# A nanobody against a Dabb family protein

The target was a Dabb family protein from Bacteroidota.

Target sequence: MKRKQFIASMFIGAAAGSLLNSCVEPKNKSNHMDTSLSKDTIVHSVYFWLKEGITPEEEKDFLNFFAILGKIEGIKELKYGKPAPTTPRPVVDNSFSYLLLVTFHNMEEINVYETHPEHLAAIEKYKKYWTKVEVKDAILM

Starting nanobody: QLQLVESGGGLVQAGGSMRLSCAASRNIVGLFMGWHRQAPGKQRELVAKIAAEWIKYADSVKGRFTISRDNTKNTVYLQMNSLKVEDTAVYYCAAVPIYATEDYWGQGTQVTVSS

Modelled complex:
Amino acid sequence: MKRKQFIASMFIGAAAGSLLNSCVEPKNKSNHMDTSLSKDTIVHSVYFWLKEGITPEEEKDFLNFFAILGKIEGIKELKYGKPAPTTPRPVVDNSFSYLLLVTFHNMEEINVYETHPEHLAAIEKYKKYWTKVEVKDAILM
Amino acid sequence: QLQLVESGGGLVQAGGSMRLSCAASRNIVGLFMGWHRQAPGKQRELVAKIAAEWIKYADSVKGRFTISRDNTKNTVYLQMNSLKVEDTAVYYCAAVPIYATEDYWGQGTQVTVSS
Repeated sequence: MKRKQFIASMFIGAAAGSLLNSCVEPKNKSNHMDTSLSKDTIVHSVYFWLKEGITPEEEKDFLNFFAILGKIEGIKELKYGKPAPTTPRPVVDNSFSYLLLVTFHNMEEINVYETHPEHLAAIEKYKKYWTKVEVKDAILM
Repeated sequence: QLQLVESGGGLVQAGGSMRLSCAASRNIVGLFMGWHRQAPGKQRELVAKIAAEWIKYADSVKGRFTISRDNTKNTVYLQMNSLKVEDTAVYYCAAVPIYATEDYWGQGTQVTVSS
């Protein structure tokens, strides 16, 4: 960045822009300096079993479901992944296709998410891709 | 385990109105609830579906039918206005838990619209 550009921005922004720029902090709620696994975090874990014979194109379309969910207000963090290739053991059930992991700060946020119209519409649109879903909800201690 | 019981069907003249009810044996919060119909010789088709604030209607009934629910009575309603002879069918209540793929069905109630 050039020094001339900073000075010009300060003159134009100093009267109004600096106050407005401070007030217009982006909607980016990501405060990754706070731990995402802090005490009292609600962890909403959803395991999907996709239909047999799903095509690469259908599977790519299914991932749009997670993208839509990630835009819903009130989510602390959303991640998804596939089964890890860990050593097989009787207590390990890696038969699922995808894990969706959604976190919330409190019960109010997850309750809003669960009944959100965009969430329900997305389920209706994408449910054709899965045959089974399993949910585990936990609060971190 | 979930039981659905429809009521309110019967005979009505074209242009008339009718209200169907579907009583669920358990709490309906967290369910997609809805109405399907099957006319003689035709396949069962969606009429209306509701979950929380989300509602979907078949194009053929938009503006004439209204789905609603009462969570305290575990009941879903279908208000049918401006009825047409082609609305004649057996109307079925259906439910599916959110994310689930398995539907629960009532036994149906006959609606007959006479000209």

Every structure and effect described here came from computational prediction, not measurement.

## CDR2 and the target helix

Round 1 made p.Trp54Tyr in the binder's CDR2 (numbered sequentially, not by an antibody scheme). Trp54 had rested against the target's helical residues Leu120, Ala121 and Glu124. Predicted affinity declined from that of the parent sequence, meaning the best design so far. The variant could not be placed reliably, but tyrosine's smaller ring probably covered less of the helix.

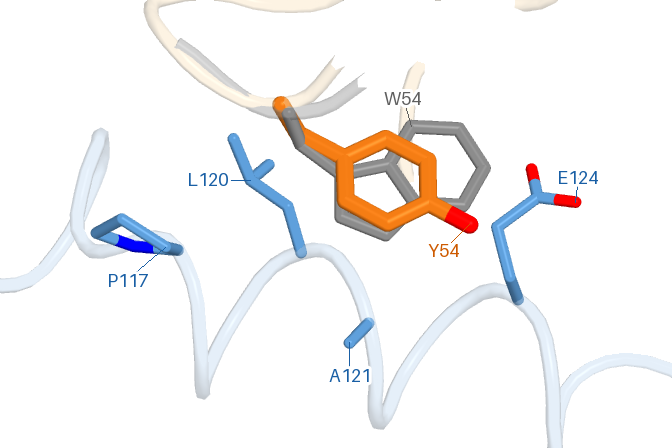
Binder mutation p.Trp54Tyr, with the old side chain gray, the new one orange, and target Pro117, Leu120, Ala121 and Glu124 blue. Only one of the repeated predictions is pictured each time, with dashes for its possible hydrogen bonds; the text counts only contacts that most of the models share.

## CDR3 and the hydrophobic pocket

Round 2 combined p.Lys49Ile and p.Tyr99Gln. Lys49 had formed a salt bridge with target Glu124, near target Lys127. Tyr99 had occupied a largely hydrophobic target pocket of Phe48, Phe65, His119, Ile123, Trp130 and Val133, with a hydrogen bond to His119 and a backbone hydrogen bond to Trp130. Relative to the parent sequence, this was predicted to be a far poorer binder. No dependable pose emerged; losing either the charge pair or the buried ring could have been responsible.

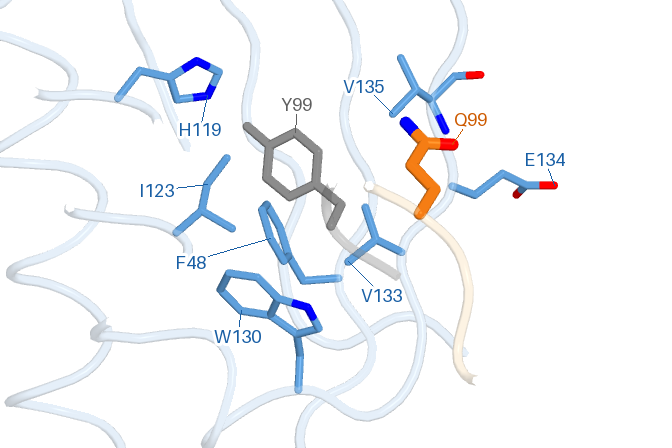
Mutation p.Tyr99Gln, overlaid on the parent pose, among target Phe48, His119, Ile123 and Trp130.

Round 3 paired p.Phe32Glu with p.Tyr99Glu, replacing a CDR1 ring that lay against target Leu120 and Ile123, along with the pocket tyrosine. The prediction flagged the variant as much looser than the parent sequence. Its contacts were uncertain, but burying carboxylates against nonpolar surfaces was probably costly, since they must shed their water.

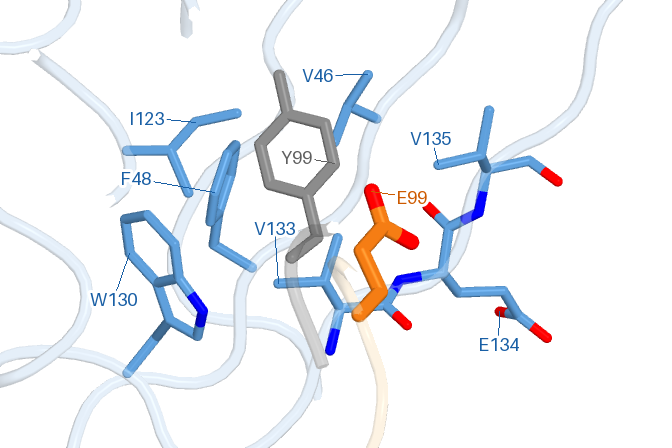
Mutation p.Tyr99Glu, superimposed on the parent pose, with target Val46, Phe48, Ile123 and Trp130.

Round 4 tried p.Trp54Glu at the helix contact and p.Tyr99Phe in the pocket. Put simply, this binder was expected to stick far less tightly. It had no trustworthy pose. Phenylalanine lacks the hydroxyl for bonding to target His119, and glutamate may have been repelled by target Glu124, so neither mutation could be blamed alone.

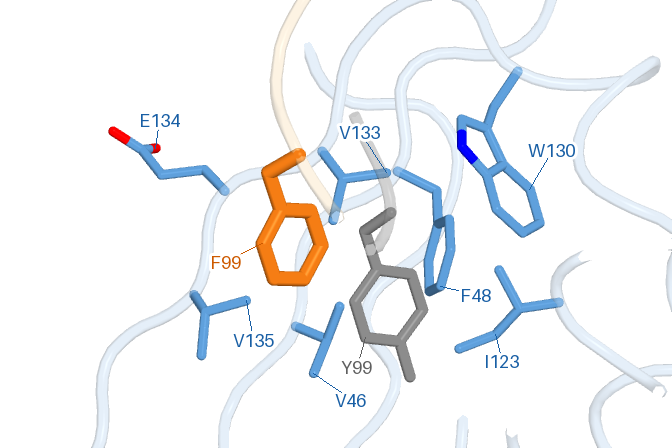
Mutation p.Tyr99Phe, laid onto the parent pose, near target Phe48, Ile123, Trp130 and Val133.

Round 5 changed the same helix and pocket contacts through p.Trp54Tyr and p.Tyr99Arg. The modelled complex held together much less tightly than that of the parent sequence. Its geometry was unresolved, but the steeper drop than in round 1 suggested that a positive charge suited the pocket poorly.

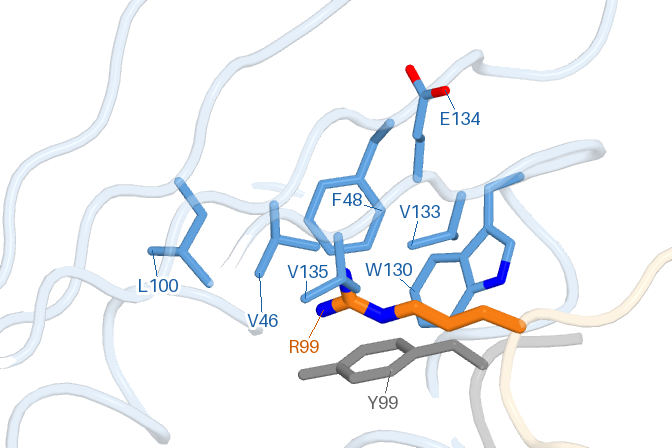
Mutation p.Tyr99Arg, overlaid on the parent pose, beside target Val46, Phe48, Trp130 and Val133.

Round 6 introduced p.Ala51Arg and p.Tyr99Arg, replacing a CDR2 alanine that touched target Leu120 as well as the pocket tyrosine. The computed verdict was strongly detrimental. No convincing placement was found, plausibly because two long, charged side chains now faced nonpolar surfaces.

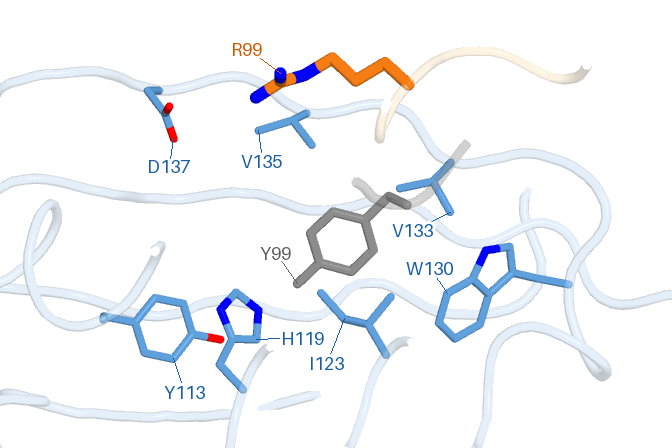
Mutation p.Tyr99Arg, superimposed on the parent pose, with target Tyr113, His119, Trp130 and Asp137.

## Around target Leu120 and Glu124

Round 7 made p.Phe32Met and p.Trp54Gln, exchanging two aromatic rings that had both leaned on target Leu120. Predicted affinity fell sharply from that of the parent sequence. The new contacts could not be established, though flexible chains were probably poor substitutes for broad, rigid rings against the helix.

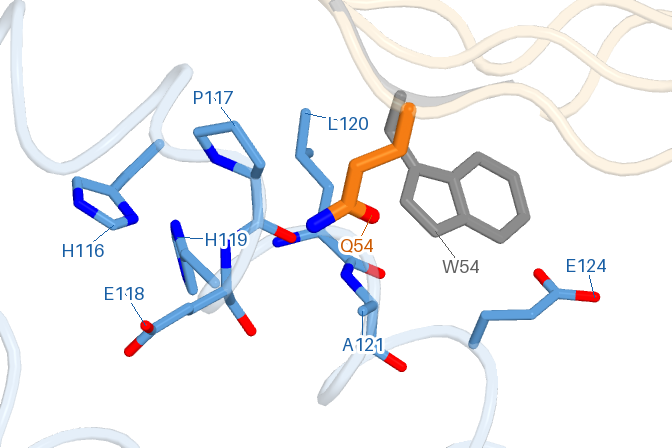
Mutation p.Trp54Gln, laid onto the parent pose, beside target Pro117, Leu120, Ala121 and Glu124.

Round 8 tested p.Ala51Gln alone, where alanine's methyl group had met target Leu120. Relative to the parent sequence, the mutation made a much poorer binder in the prediction. There was no reliable pose to inspect, but a polar amide may have fitted badly into this close, nonpolar contact.

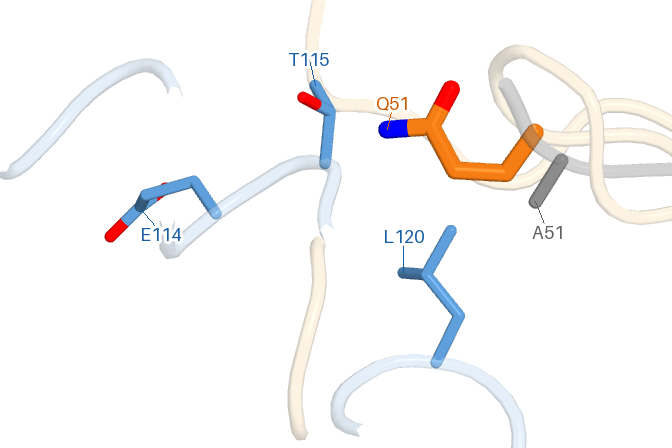
Mutation p.Ala51Gln with target Glu114, Thr115 and Leu120.

Round 9 joined p.Ala51Leu to p.Trp54Tyr, at two positions that had shared target Leu120. The pair was flagged as probably looser than the parent sequence, and its placement was uncertain. The predicted loss resembled that from p.Trp54Tyr alone, hinting that position 51 tolerated leucine better than glutamine and that bulk alone did not explain round 8.

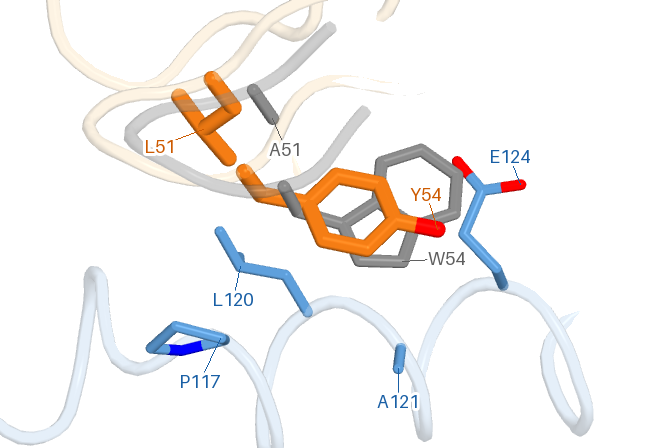
Mutations p.Trp54Tyr and p.Ala51Leu beside target Pro117, Leu120, Ala121 and Glu124.

## The pocket and its surroundings

Round 10 combined p.Glu53Tyr and p.Tyr99Asn. Glu53, in CDR2, had only grazed target Pro117, whereas Tyr99 had filled the pocket. In short, the binder was predicted to stick much less tightly. No clear pose resulted. A short, polar asparagine in the pocket seemed the likelier cause, although the mutations were not tested separately.

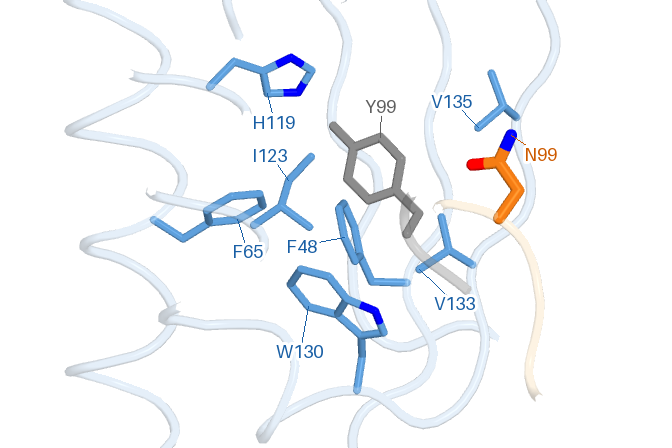
Mutation p.Tyr99Asn, overlaid on the parent pose, among target Phe48, Phe65, His119 and Trp130.

Round 11 made p.Lys49Ser and p.Trp54Gln. Both original residues had engaged target Glu124, the lysine through its salt bridge and the tryptophan through packing. The computed complex was far weaker than that of the parent sequence, which was still the starting design. Its arrangement was unsettled, but losing both charge pairing and aromatic cover probably loosened the hold on the helix.

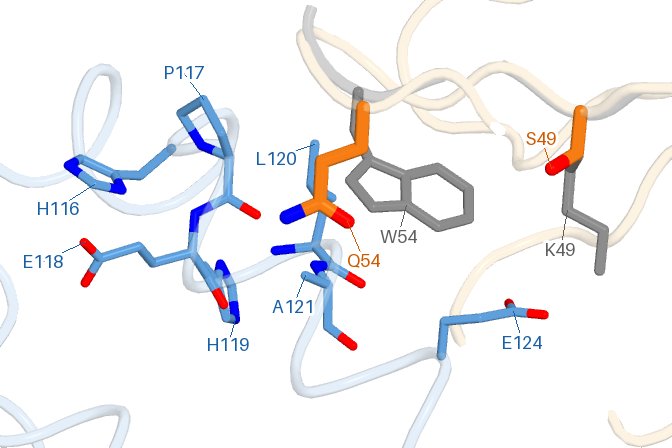
Mutations p.Trp54Gln and p.Lys49Ser, superimposed on the parent pose, near target Leu120, Ala121 and Glu124.

Round 12 paired p.Tyr99Leu in the pocket with p.Thr101Val, at a CDR3 position that had touched target Trp130 and Thr131. The predicted verdict was beneficial, and the variant became the parent sequence. Leu99 kept contact with target Phe48, Ile123, Trp130 and Val133, including the backbone hydrogen bond, while giving up Phe65 and His119. Val101 met the same partners as threonine had. Leucine may have fitted the pocket more comfortably, or valine's extra methyl may have suited Trp130 better than a hydroxyl; the credit could not be divided.

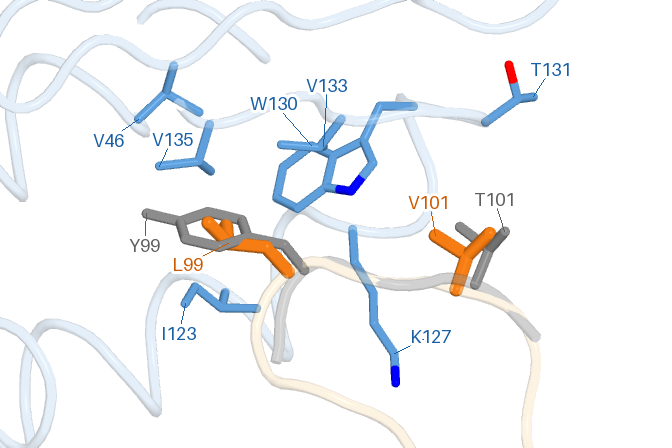
Mutations p.Tyr99Leu and p.Thr101Val with target Ile123, Trp130, Thr131 and Val133.

Round 13 tried p.Trp54Tyr and p.Leu99Tyr, replacing the tryptophan on the helix and the leucine in the pocket. Predicted affinity dropped far below that of the new parent sequence. Tyr54 touched the same three target residues as tryptophan, and Tyr99 regained the hydrogen bond to target His119. The contacts therefore did not explain the loss, although it agreed with the preference for tryptophan in round 1.

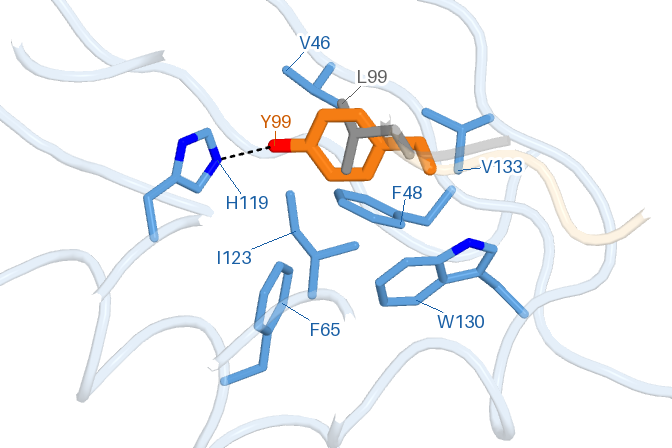
Mutation p.Leu99Tyr among target Val46, Phe48, Phe65, His119 and Trp130.

Round 14 combined p.Val29Ala, at a CDR1 position with no lasting target contact, with p.Leu99Tyr in the pocket. Relative to the parent sequence, the variant was modelled as a poorer binder. Ala29 had no steady partner either. Tyr99 reached target Phe65 and bonded to His119, while binder Lys49 lost its packing against target Glu124. The larger ring may have shifted the binder on the helix, though an indirect effect of Ala29 remained possible. An added hydrogen bond was evidently no guarantee of a predicted gain.

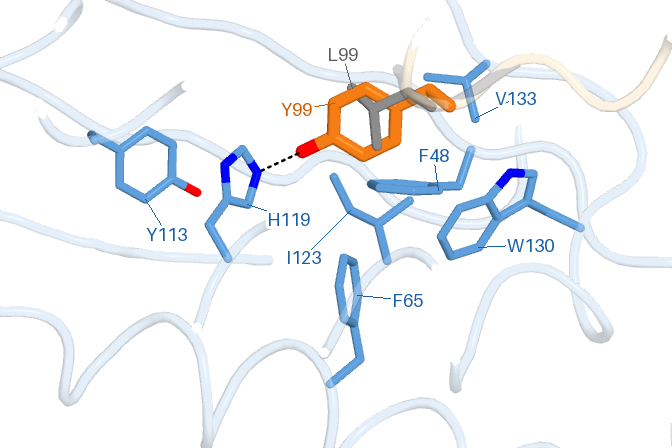
Mutation p.Leu99Tyr beside target Phe65, Tyr113, His119, Ile123 and Trp130.

## CDR1 and CDR3 near target Glu114

Round 15 made p.Gly30Arg in CDR1, where glycine had no consistent contact with the target. The prediction flagged it as tighter than the parent sequence, and it was carried forward. Arg30 formed a salt bridge with target Glu114, hydrogen-bonded to Asn111 and lay against Glu114 and Thr115. As the only mutation, it accounted for the gain, probably because its long, positively charged side chain reached a polar, acidic patch that glycine could not.

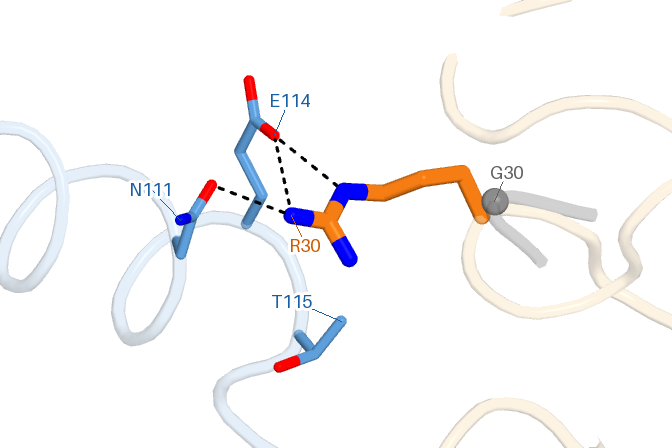
Mutation p.Gly30Arg with target Asn111, Glu114 and Thr115.

Round 16 introduced p.Pro97Tyr and p.Ile98Leu in CDR3. In the parent sequence, Pro97 had no persistent target contact and Ile98 rested on target Leu120. Put simply, the binder was expected to stick more tightly, and both mutations were kept. Leu98 touched target Glu114 as well as Leu120, while Tyr97 found no steady partner. Leucine's different branching may have improved the fit, or removing proline may have let the loop settle differently.

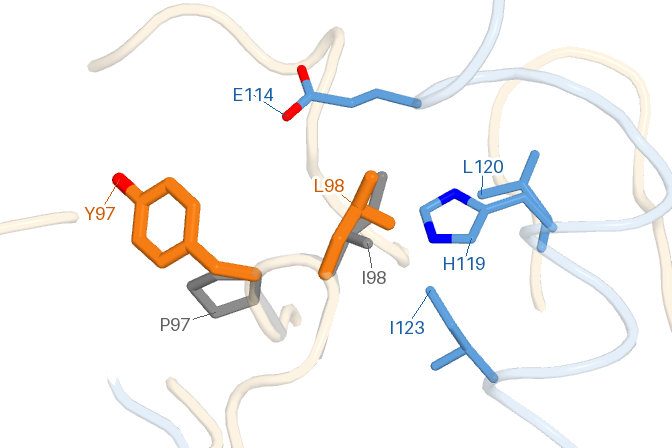
Mutations p.Ile98Leu and p.Pro97Tyr near target Glu114, His119, Leu120 and Ile123.

## The interface as a whole

The best design came from round 16 and carried p.Gly30Arg, p.Pro97Tyr, p.Ile98Leu, p.Tyr99Leu and p.Thr101Val. It was predicted to bind far better than the starting nanobody, and its interface was modelled with confidence.

Final sequence: QLQLVESGGGLVQAGGSMRLSCAASRNIVRLFMGWHRQAPGKQRELVAKIAAEWIKYADSVKGRFTISRDNTKNTVYLQMNSLKVEDTAVYYCAAVYLLAVEDYWGQGTQVTVSS

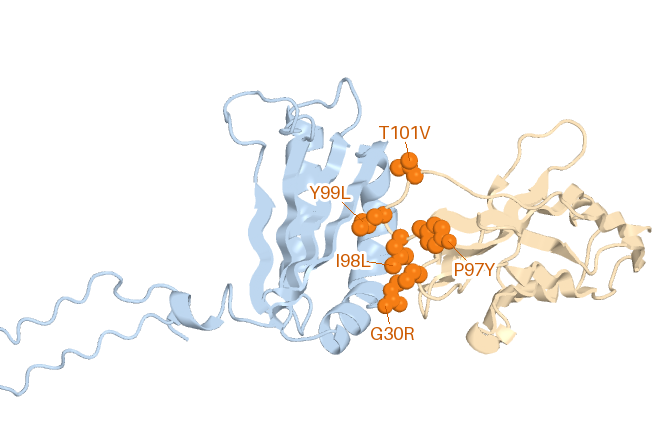
The whole final complex, with the target pale blue, the binder pale orange and side chains that differ from the start as orange spheres.

The predictions favored a hydrophobic center flanked by complementary charges. At the target's pocket, they favored a medium-sized nonpolar side chain, binder Leu99, together with Val101 against target Trp130 and Thr131. On the helix around target Leu120, they favored the large ring of binder Trp54 and a nonpolar Ala51, accompanied by aromatic Phe32 and by Leu98, which arrived with Tyr97. At the edges, positively charged binder Arg30 and Lys49 paired with target Glu114 and Glu124, respectively. Single mutations supported the choices at positions 30, 51 and 54; the others rested on paired changes.

The predictions disfavored variants with charged or amide side chains at binder position 99, a smaller residue in place of Trp54, glutamine at 51, or the loss of Phe32 or Lys49. Added charge helped only where the target offered an opposite charge within reach.